Side-chain edits at a nanobody interface with a stress-response A/B barrel protein

The target was a stress-response A/B barrel domain-containing protein from Actinomycetes: MIHHTMIVSFEQPLLDTELDHYLADIERVMLDSGLAQSVVTRRHLPIPGEEAIPALIATAIVRVAVTDIDTLAKAFAAPGMHEVIDRWQARHPYKVAWANHEPLA

The starting binder was a nanobody of 119 residues: QWQLVESGGGLVQAGGSLRLSCTASGFTDGIVRRGWYRQTAGNEREWVAFIDRDGSIDYADSVKGRFTISRDNAKNTVYLQMNSLKPEDTAVYYCATIANLDGTLYMYWGQGTPVTVSS

Here is the predicted structure of the unmutated complex.
């Protein structure tokens, strides 16, 4: 079991409905490949004054579980993944930090 | 314990029809999407059709107009009506269910049912 965690930061604020659509598109493309065992998404929970902290503040977190690294590589290369990325990057530019890791406790 | 039980596969001549069934049991009220995948020898499993909780349906381009997904909620069963079958539709067909368990979406698989379309 390997997890792929994405920390996603949109450059401009999204409407809640737009963020819903982005997360749904990611969930769908990851699960529709048939290679992911599970997907979970979580939104950033703001705290007062956070904009003054010298740090990148994420919009959302996505975690995908796959059987192994080779399966993850296939899921990332699957048809549709590039379409989702290209479409959202063109509409709402964003940055992603990601890591592949063993399951967190 | 959850189960997905598939039936309806077999051997059919090109141009023929088959109807696959998949009955779900033991799932809580977390089912989000149900559908069908297929896998040919030496290839990745590919999606065929989905039906969402709200009834929204989608198909892979290769099967549009030939295959129809439907459901009977009283029986917890989804169906795949496969018409105008071609030899390239030969595959093991898997029932799939996506369910939300404690905020995580999980993919659940049936055992698979073989479909062979002879020319």
């Amino acid at each position: 079991m390997i997890h792929h965690t994405m920390i996603v930061s949109f450059e401009q604020p999204l409407l809640d409905t737009e963020l819903d659509h982005y997360l749904a598109d990611i969930e769908r493309v990851m699960l529709d490949s048939g290679l992911a065992q599970s997907v979970v998404t979580r939104r950033h929970l703001p705290i007062p004054g956070e904009e003054a902290i010298p740090a990148l503040i994420a919009t959302a977190i996505v975690r995908v579980a796959v059987t192994d690294i080779d399966t993850l590589a296939k899921a990332f290369a699957a048809p549709g993944m590039h379409e989702v990325i290209d479409r959202w990057q063109a509409r709402h530019p964003y940055k992603v930090a990601w890591a592949n890791h063993e399951p967190l406790a | 314990q959850w189960q997905l039980v598939e039936s309806g596969g077999g051997l059919v001549q090109a141009g023929g029809s088959l109807r696959l069934s998949c009955t779900a049991s033991g799932f809580t009220d977390g089912i989000v999407r149900r559908g069908w995948y297929r896998q040919t020898a030496g290839n990745e499993r590919e999606w065929v059709a989905f039906i969402d909780r709200d009834g929204s349906i989608d198909y892979a381009d290769s099967v549009k107009g030939r295959f129809t997904i439907s459901r009977d909620n009283a029986k917890n069963t989804v169906y795949l009506q496969m018409n105008s079958l071609k030899p390239e539709d030969t595959a093991v067909y898997y029932c799939a269910t996506i369910a939300n368990l404690d905020g995580t979406l999980y993919m659940y698989w049936g055992q698979g049912t073989p479909v062979t379309v002879s020319s």

The site on the target comprised helical residues E27, R28, L31, D32, S33 and K74, loop residues G34 to A36, and strand residues Q37 to V40 and R42. Numbering runs sequentially along each chain, without an antibody scheme. Every structure and effect described here was computed, and none was measured.

The binder's CDR3 lay along the target strand, with backbone hydrogen bonds from binder L105 and M107 to target V39 and Q37, respectively. Those two side chains joined binder I98 around target L31. Binder R33, E44 and D58 formed salt bridges with target D32, K74 and R28, in that order. This design served as the current lead until a variant bettered it. Below, residues belong to the binder unless marked as the target's.

The first variant was R33Q+F50Y+T104K. R33 in CDR1 had paired with target D32 while lying against the like-charged target R28, F50 in CDR2 had grazed target D32, and T104 in CDR3 had rested on target V40. Think of this combination as a large downgrade to predicted binding. The variant could not be placed reliably on the target. Losing the salt bridge may have mattered, but no edit was isolated.

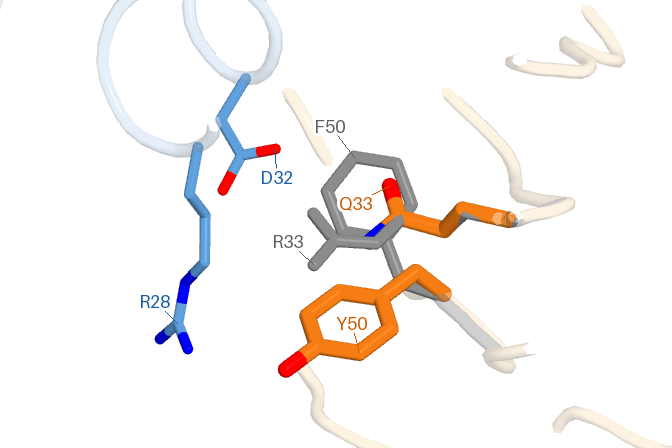
R33Q+F50Y overlaid on the earlier pose near target R28 and D32, with old side chains gray, new ones orange and target residues blue. The close-ups each come from a single predicted structure, whose polar contacts are dashed; the text goes by what most predictions agree on, which may be fewer bonds.

T28I changed a CDR1 threonine that had no steady contact with the target. Relative to the current lead, it made the nanobody a far poorer predicted binder, with no dependable pose. The contacts did not explain this, although an effect on loop shape was possible.

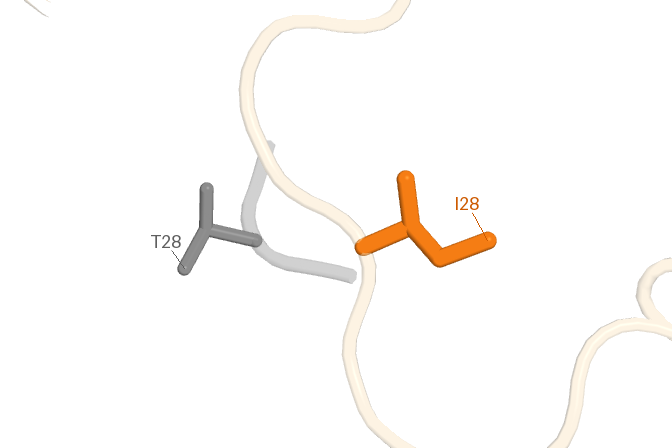
T28I overlaid on the earlier pose, with no target residue near enough to draw.

In F50E+D102Q+M107T, F50 had brushed target D32, D102 in CDR3 had brushed target R42, and M107 had lain against target L31. With these edits in place, the binder was predicted to underperform the current lead badly, and its placement became uncertain. Glutamate may have repelled target D32, and threonine may have been too short to cover target L31.

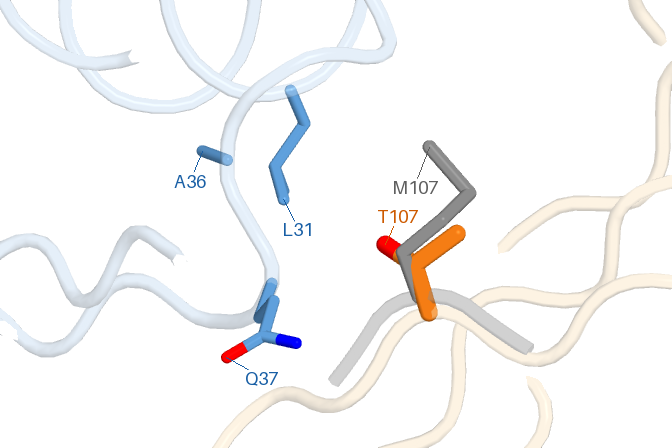
M107T overlaid on the earlier pose beside target L31, A36 and Q37.

T104S removed a methyl group from the side chain touching target V40. Relative to the current lead, predicted binding deteriorated sharply. No trustworthy complex emerged. Since serine keeps the hydroxyl, the likely loss was nonpolar contact, or the beta branching that favors an extended backbone.

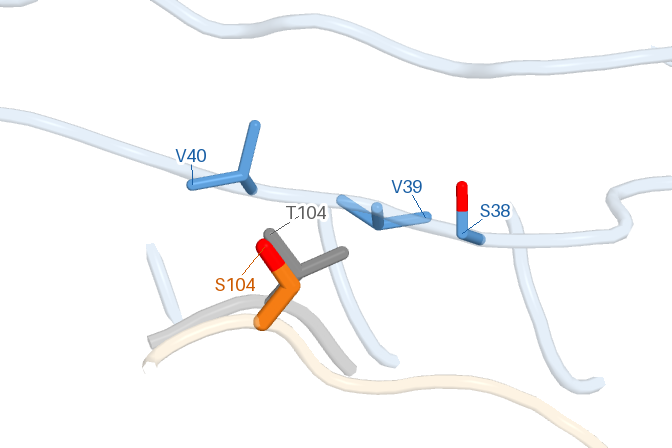
T104S overlaid on the earlier pose beside target S38, V39 and V40.

F50Y+M107I added a hydroxyl to the ring skimming target D32 and replaced the methionine on target L31. Compared with the current lead, the pair produced much looser modelled binding, and the new contacts could not be assigned. Isoleucine is hydrophobic too, but lacks methionine's reach and flexibility. Either that difference or the new hydroxyl could have been responsible.

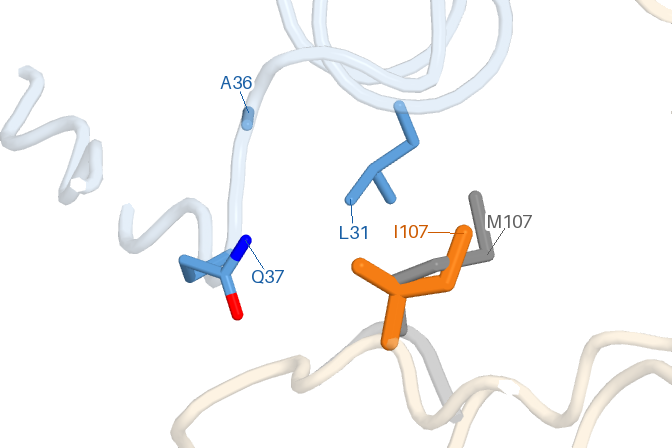
M107I beside target L31, A36 and Q37.

F50Y+L105E+Y106L combined the same edit near target D32 with changes to L105, which had touched target E27 and L31, and Y106, which had leaned on target S38. Once these were in the sequence, expected affinity was far lower and the pose was in doubt. One plausible cost was putting an acid beside target E27, where a leucine had provided nonpolar contact.

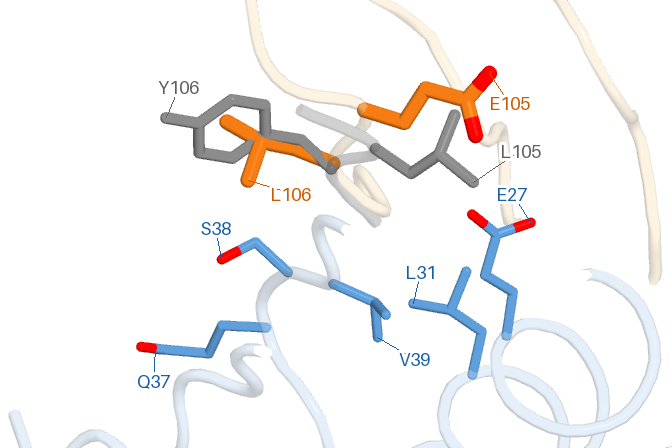
L105E+Y106L overlaid on the earlier pose with target E27, L31, Q37, S38 and V39.

G103V+T104F enlarged neighboring CDR3 residues. G103 had made a backbone hydrogen bond with target R42, and T104 had met target V40. The pair amounted to a severe downgrade in predicted binding, without a settled pose. Valine may have resisted a backbone shape open to glycine, or phenylalanine may have crowded the target strand.

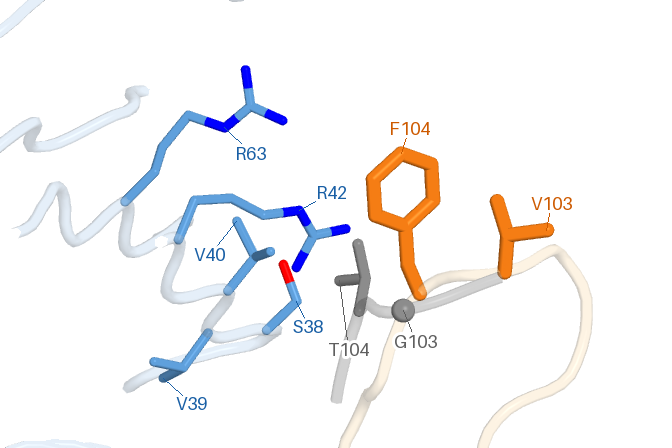
G103V+T104F overlaid on the earlier pose with target S38, V39, V40, R42 and R63.

M107Q altered only the residue that lay on target L31 and paired its backbone with target Q37. It made the nanobody a much poorer predicted binder than the current lead, and no reliable interface remained. Glutamine is about as long as methionine but ends in a polar amide, which suggested that this position needed nonpolar character.

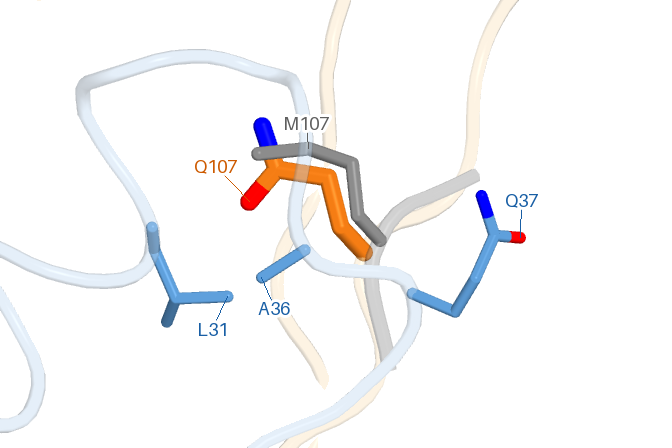
M107Q beside target L31, A36 and Q37.

R34M+T104I replaced a CDR1 arginine with no steady target partner and the threonine on target V40. With both in place, the modelled binder fell far short of the current lead and could not be positioned with confidence. Isoleucine may have been too large, or R34 may have supported the nanobody's own structure.

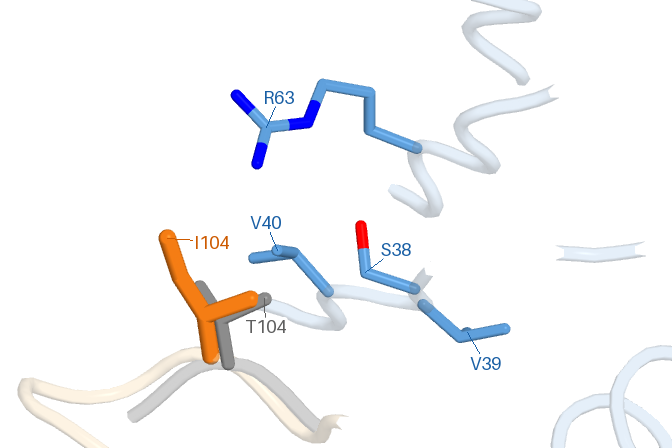
T104I beside target S38, V39, V40 and R63.

In D29G+L101I+T104V, only T104 had a steady contact, with target V40, while D29 in CDR1 and L101 in CDR3 had none. Predicted binding improved, and the variant became the current lead, carrying all three edits forward. V104 still rested on target V40, and G29 and I101 gained no lasting partner. Valine keeps threonine's size and branching while replacing its hydroxyl with a methyl, which plausibly suited a nonpolar neighbor. The other edits could also have helped indirectly.

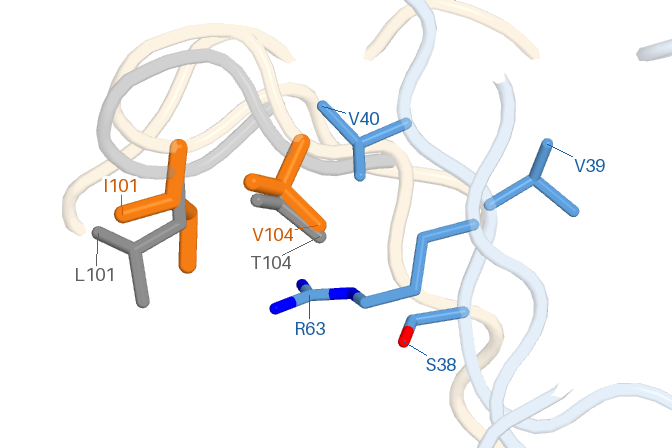
L101I+T104V with target S38, V39, V40 and R63.

D52Y+D58K replaced two CDR2 aspartates. Neither had a steady target contact in the current lead, where the original pairing of D58 with target R28 no longer held. The edits produced much tighter predicted binding, and both were carried forward. K58 formed a salt bridge with target D32 despite lying near the positive target R28, and Y52 lightly touched both of those residues. Removing negative charge near target D32 and supplying a positive partner probably helped, although the edits were not separated.

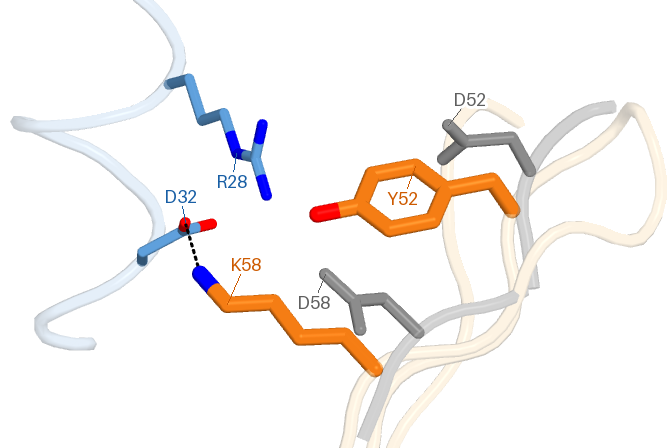
D52Y+D58K beside target R28 and D32.

F50V shortened a side chain that by now sat against target D32. Once it was in the sequence, expected affinity was lower, so the current lead stayed. V50 made no steady target contact, suggesting that valine could not reach the surface the aromatic ring had covered.

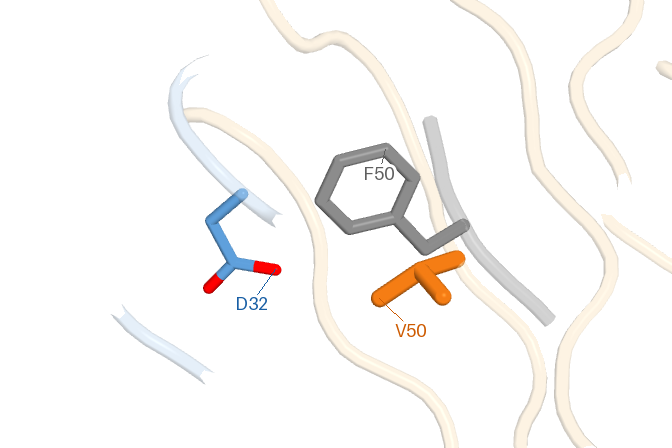
F50V near target D32.

L105V+M107W changed both residues whose backbones paired with target V39 and Q37. Each had touched target L31, and L105 had also touched target E27. Think of this pair as a major downgrade to modelled binding. Its pose was unresolved. Both replacements were hydrophobic, so shape probably mattered, with valine perhaps too short or tryptophan too bulky.

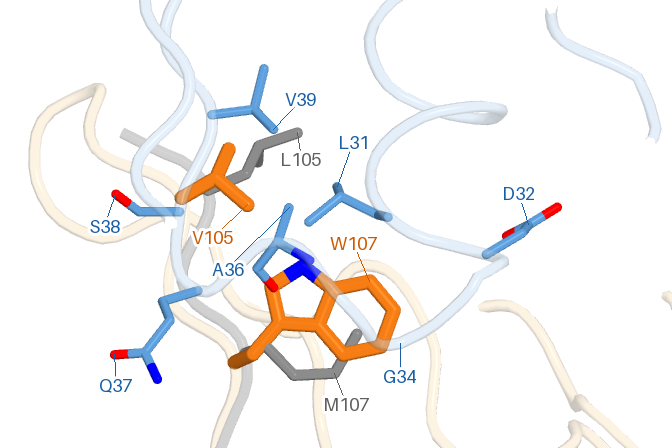
L105V+M107W overlaid on the earlier pose with target L31, D32, G34 and A36 to V39.

K58R exchanged the lysine that paired with target D32, near target R28, for another positive residue. Relative to the current lead, it made the nanobody a better predicted binder, and it was kept. R58 retained both the salt bridge and the like-charged neighbor. With the partners unchanged, the gain may have come from arginine's broad guanidinium group, which can hydrogen-bond well with a carboxylate.

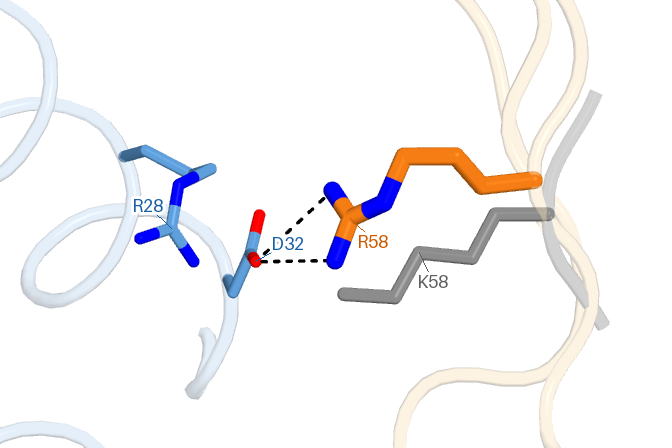
K58R beside target R28 and D32.

R33V+M107Q replaced the CDR1 arginine bridging to target D32 and the methionine covering target L31. With these edits in place, the binder was predicted to trail the current lead by a wide margin, and its contacts were uncertain. M107Q had already been damaging alone, so this result could not establish how much R33 contributed.

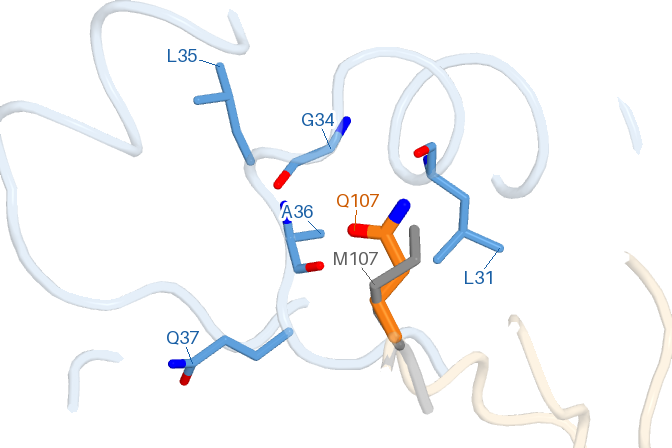
M107Q overlaid on the earlier pose with target L31, G34, L35, A36 and Q37.

R58L+Y106R replaced the CDR2 arginine paired with target D32 and the tyrosine resting on target S38. Computed binding deteriorated greatly against the current lead. L58 had no steady target contact, and R106 only skimmed target Q37 and S38. The lost salt bridge and the reduced contact along the strand were both plausible causes.

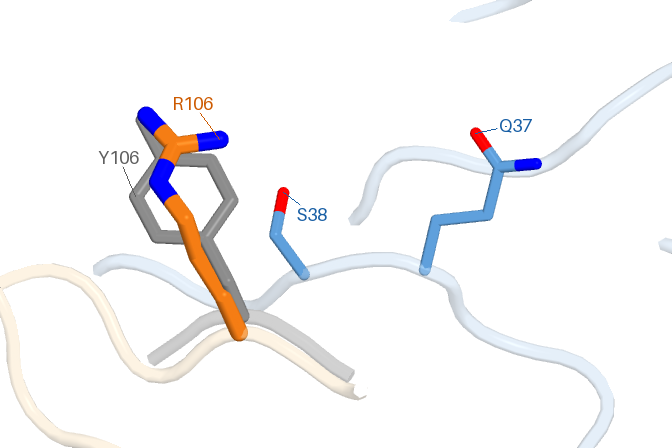
Y106R beside target Q37 and S38.

V104R+L105S changed the valine on target V40 and the leucine against target E27 and L31. Compared with the current lead, it produced far looser predicted binding and no credible pose. A long charged residue and a small polar one were probably poor substitutes at these largely nonpolar contacts.

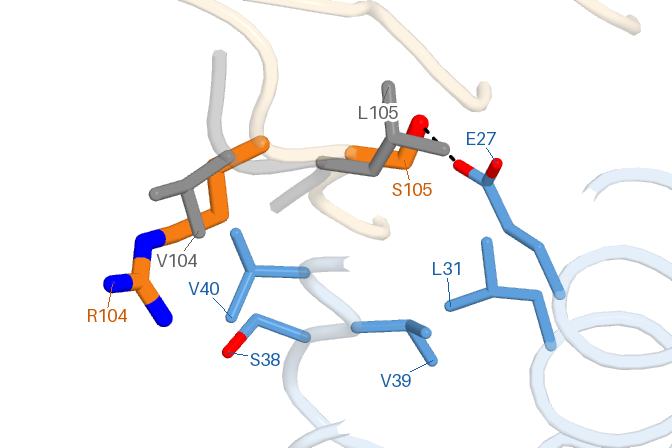
V104R+L105S overlaid on the earlier pose with target E27, L31, S38, V39 and V40.

I98Y+G103D altered the isoleucine touching target L31 and the glycine hydrogen-bonded to target R42. Once both were present, expected affinity was much lower, and the binder's position was unclear. Tyrosine may have crowded the cluster around target L31, or losing glycine may have strained the loop.

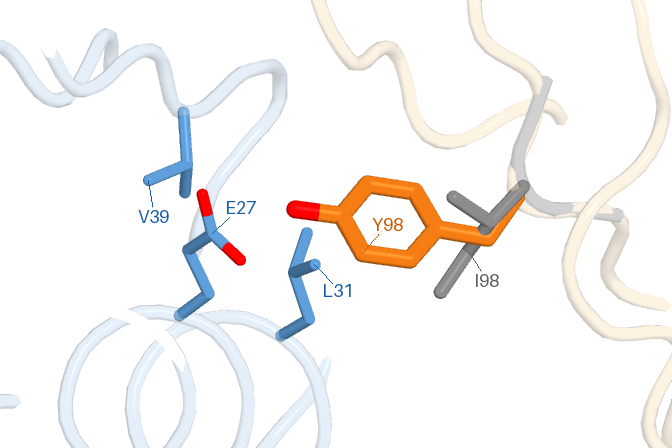
I98Y overlaid on the earlier pose with target E27, L31 and V39.

R58Y+I98T+M107R replaced an arginine paired with target D32 and two nonpolar residues lying against target L31. This was a steep downgrade to predicted binding, with no dependable arrangement of the complex. It probably disturbed the charge pairing and the hydrophobic cluster together.

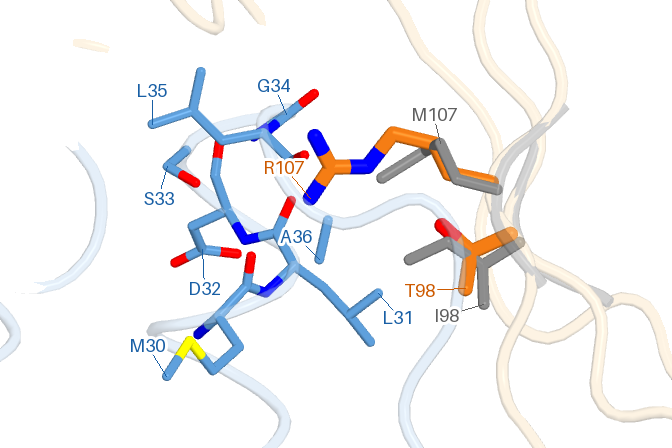
I98T+M107R overlaid on the earlier pose with target M30 through A36.

The best design overall carried D29G+D52Y+D58R+L101I+T104V and was predicted to bind far better than the start, with a confidently modelled interface. Its sequence was: QWQLVESGGGLVQAGGSLRLSCTASGFTGGIVRRGWYRQTAGNEREWVAFIYRDGSIRYADSVKGRFTISRDNAKNTVYLQMNSLKPEDTAVYYCATIANIDGVLYMYWGQGTPVTVSS

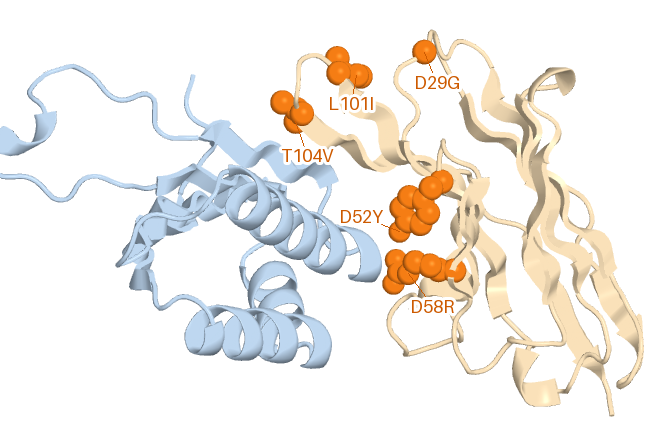
The whole final complex, with the target pale blue, the binder pale orange and side chains that differ from the start as orange spheres.

The predictions favored a binder whose CDR3 paired its backbone with target Q37 and V39 and surrounded target L31 with nonpolar side chains, namely I98, L105 and M107. The evidence was most direct for M107, since the other two were changed only in combinations. Against target V40, position 104 did best with a small beta-branched residue, valine in the best design. That design also kept G103 by target R42 and the Y106 ring on target S38.

Around target D32, the predictions favored positive charge, supplied by R33 and by position 58, where arginine surpassed lysine, along with the ring of F50. Framework contacts from Y37 to target L31, D32 and G34, from E44 to target K74 and from W109 to target G34 also belonged to the final interface, but were never varied.

The changes to avoid, as far as these predictions showed, were a polar side chain at 107, serine at 104, shrinking F50, and isoleucine at 28, even though T28 had no steady target contact. Less directly, the combined edits argued against added charge or bulk along the CDR3 contact face, replacing G103, and removing the positive partners of target D32.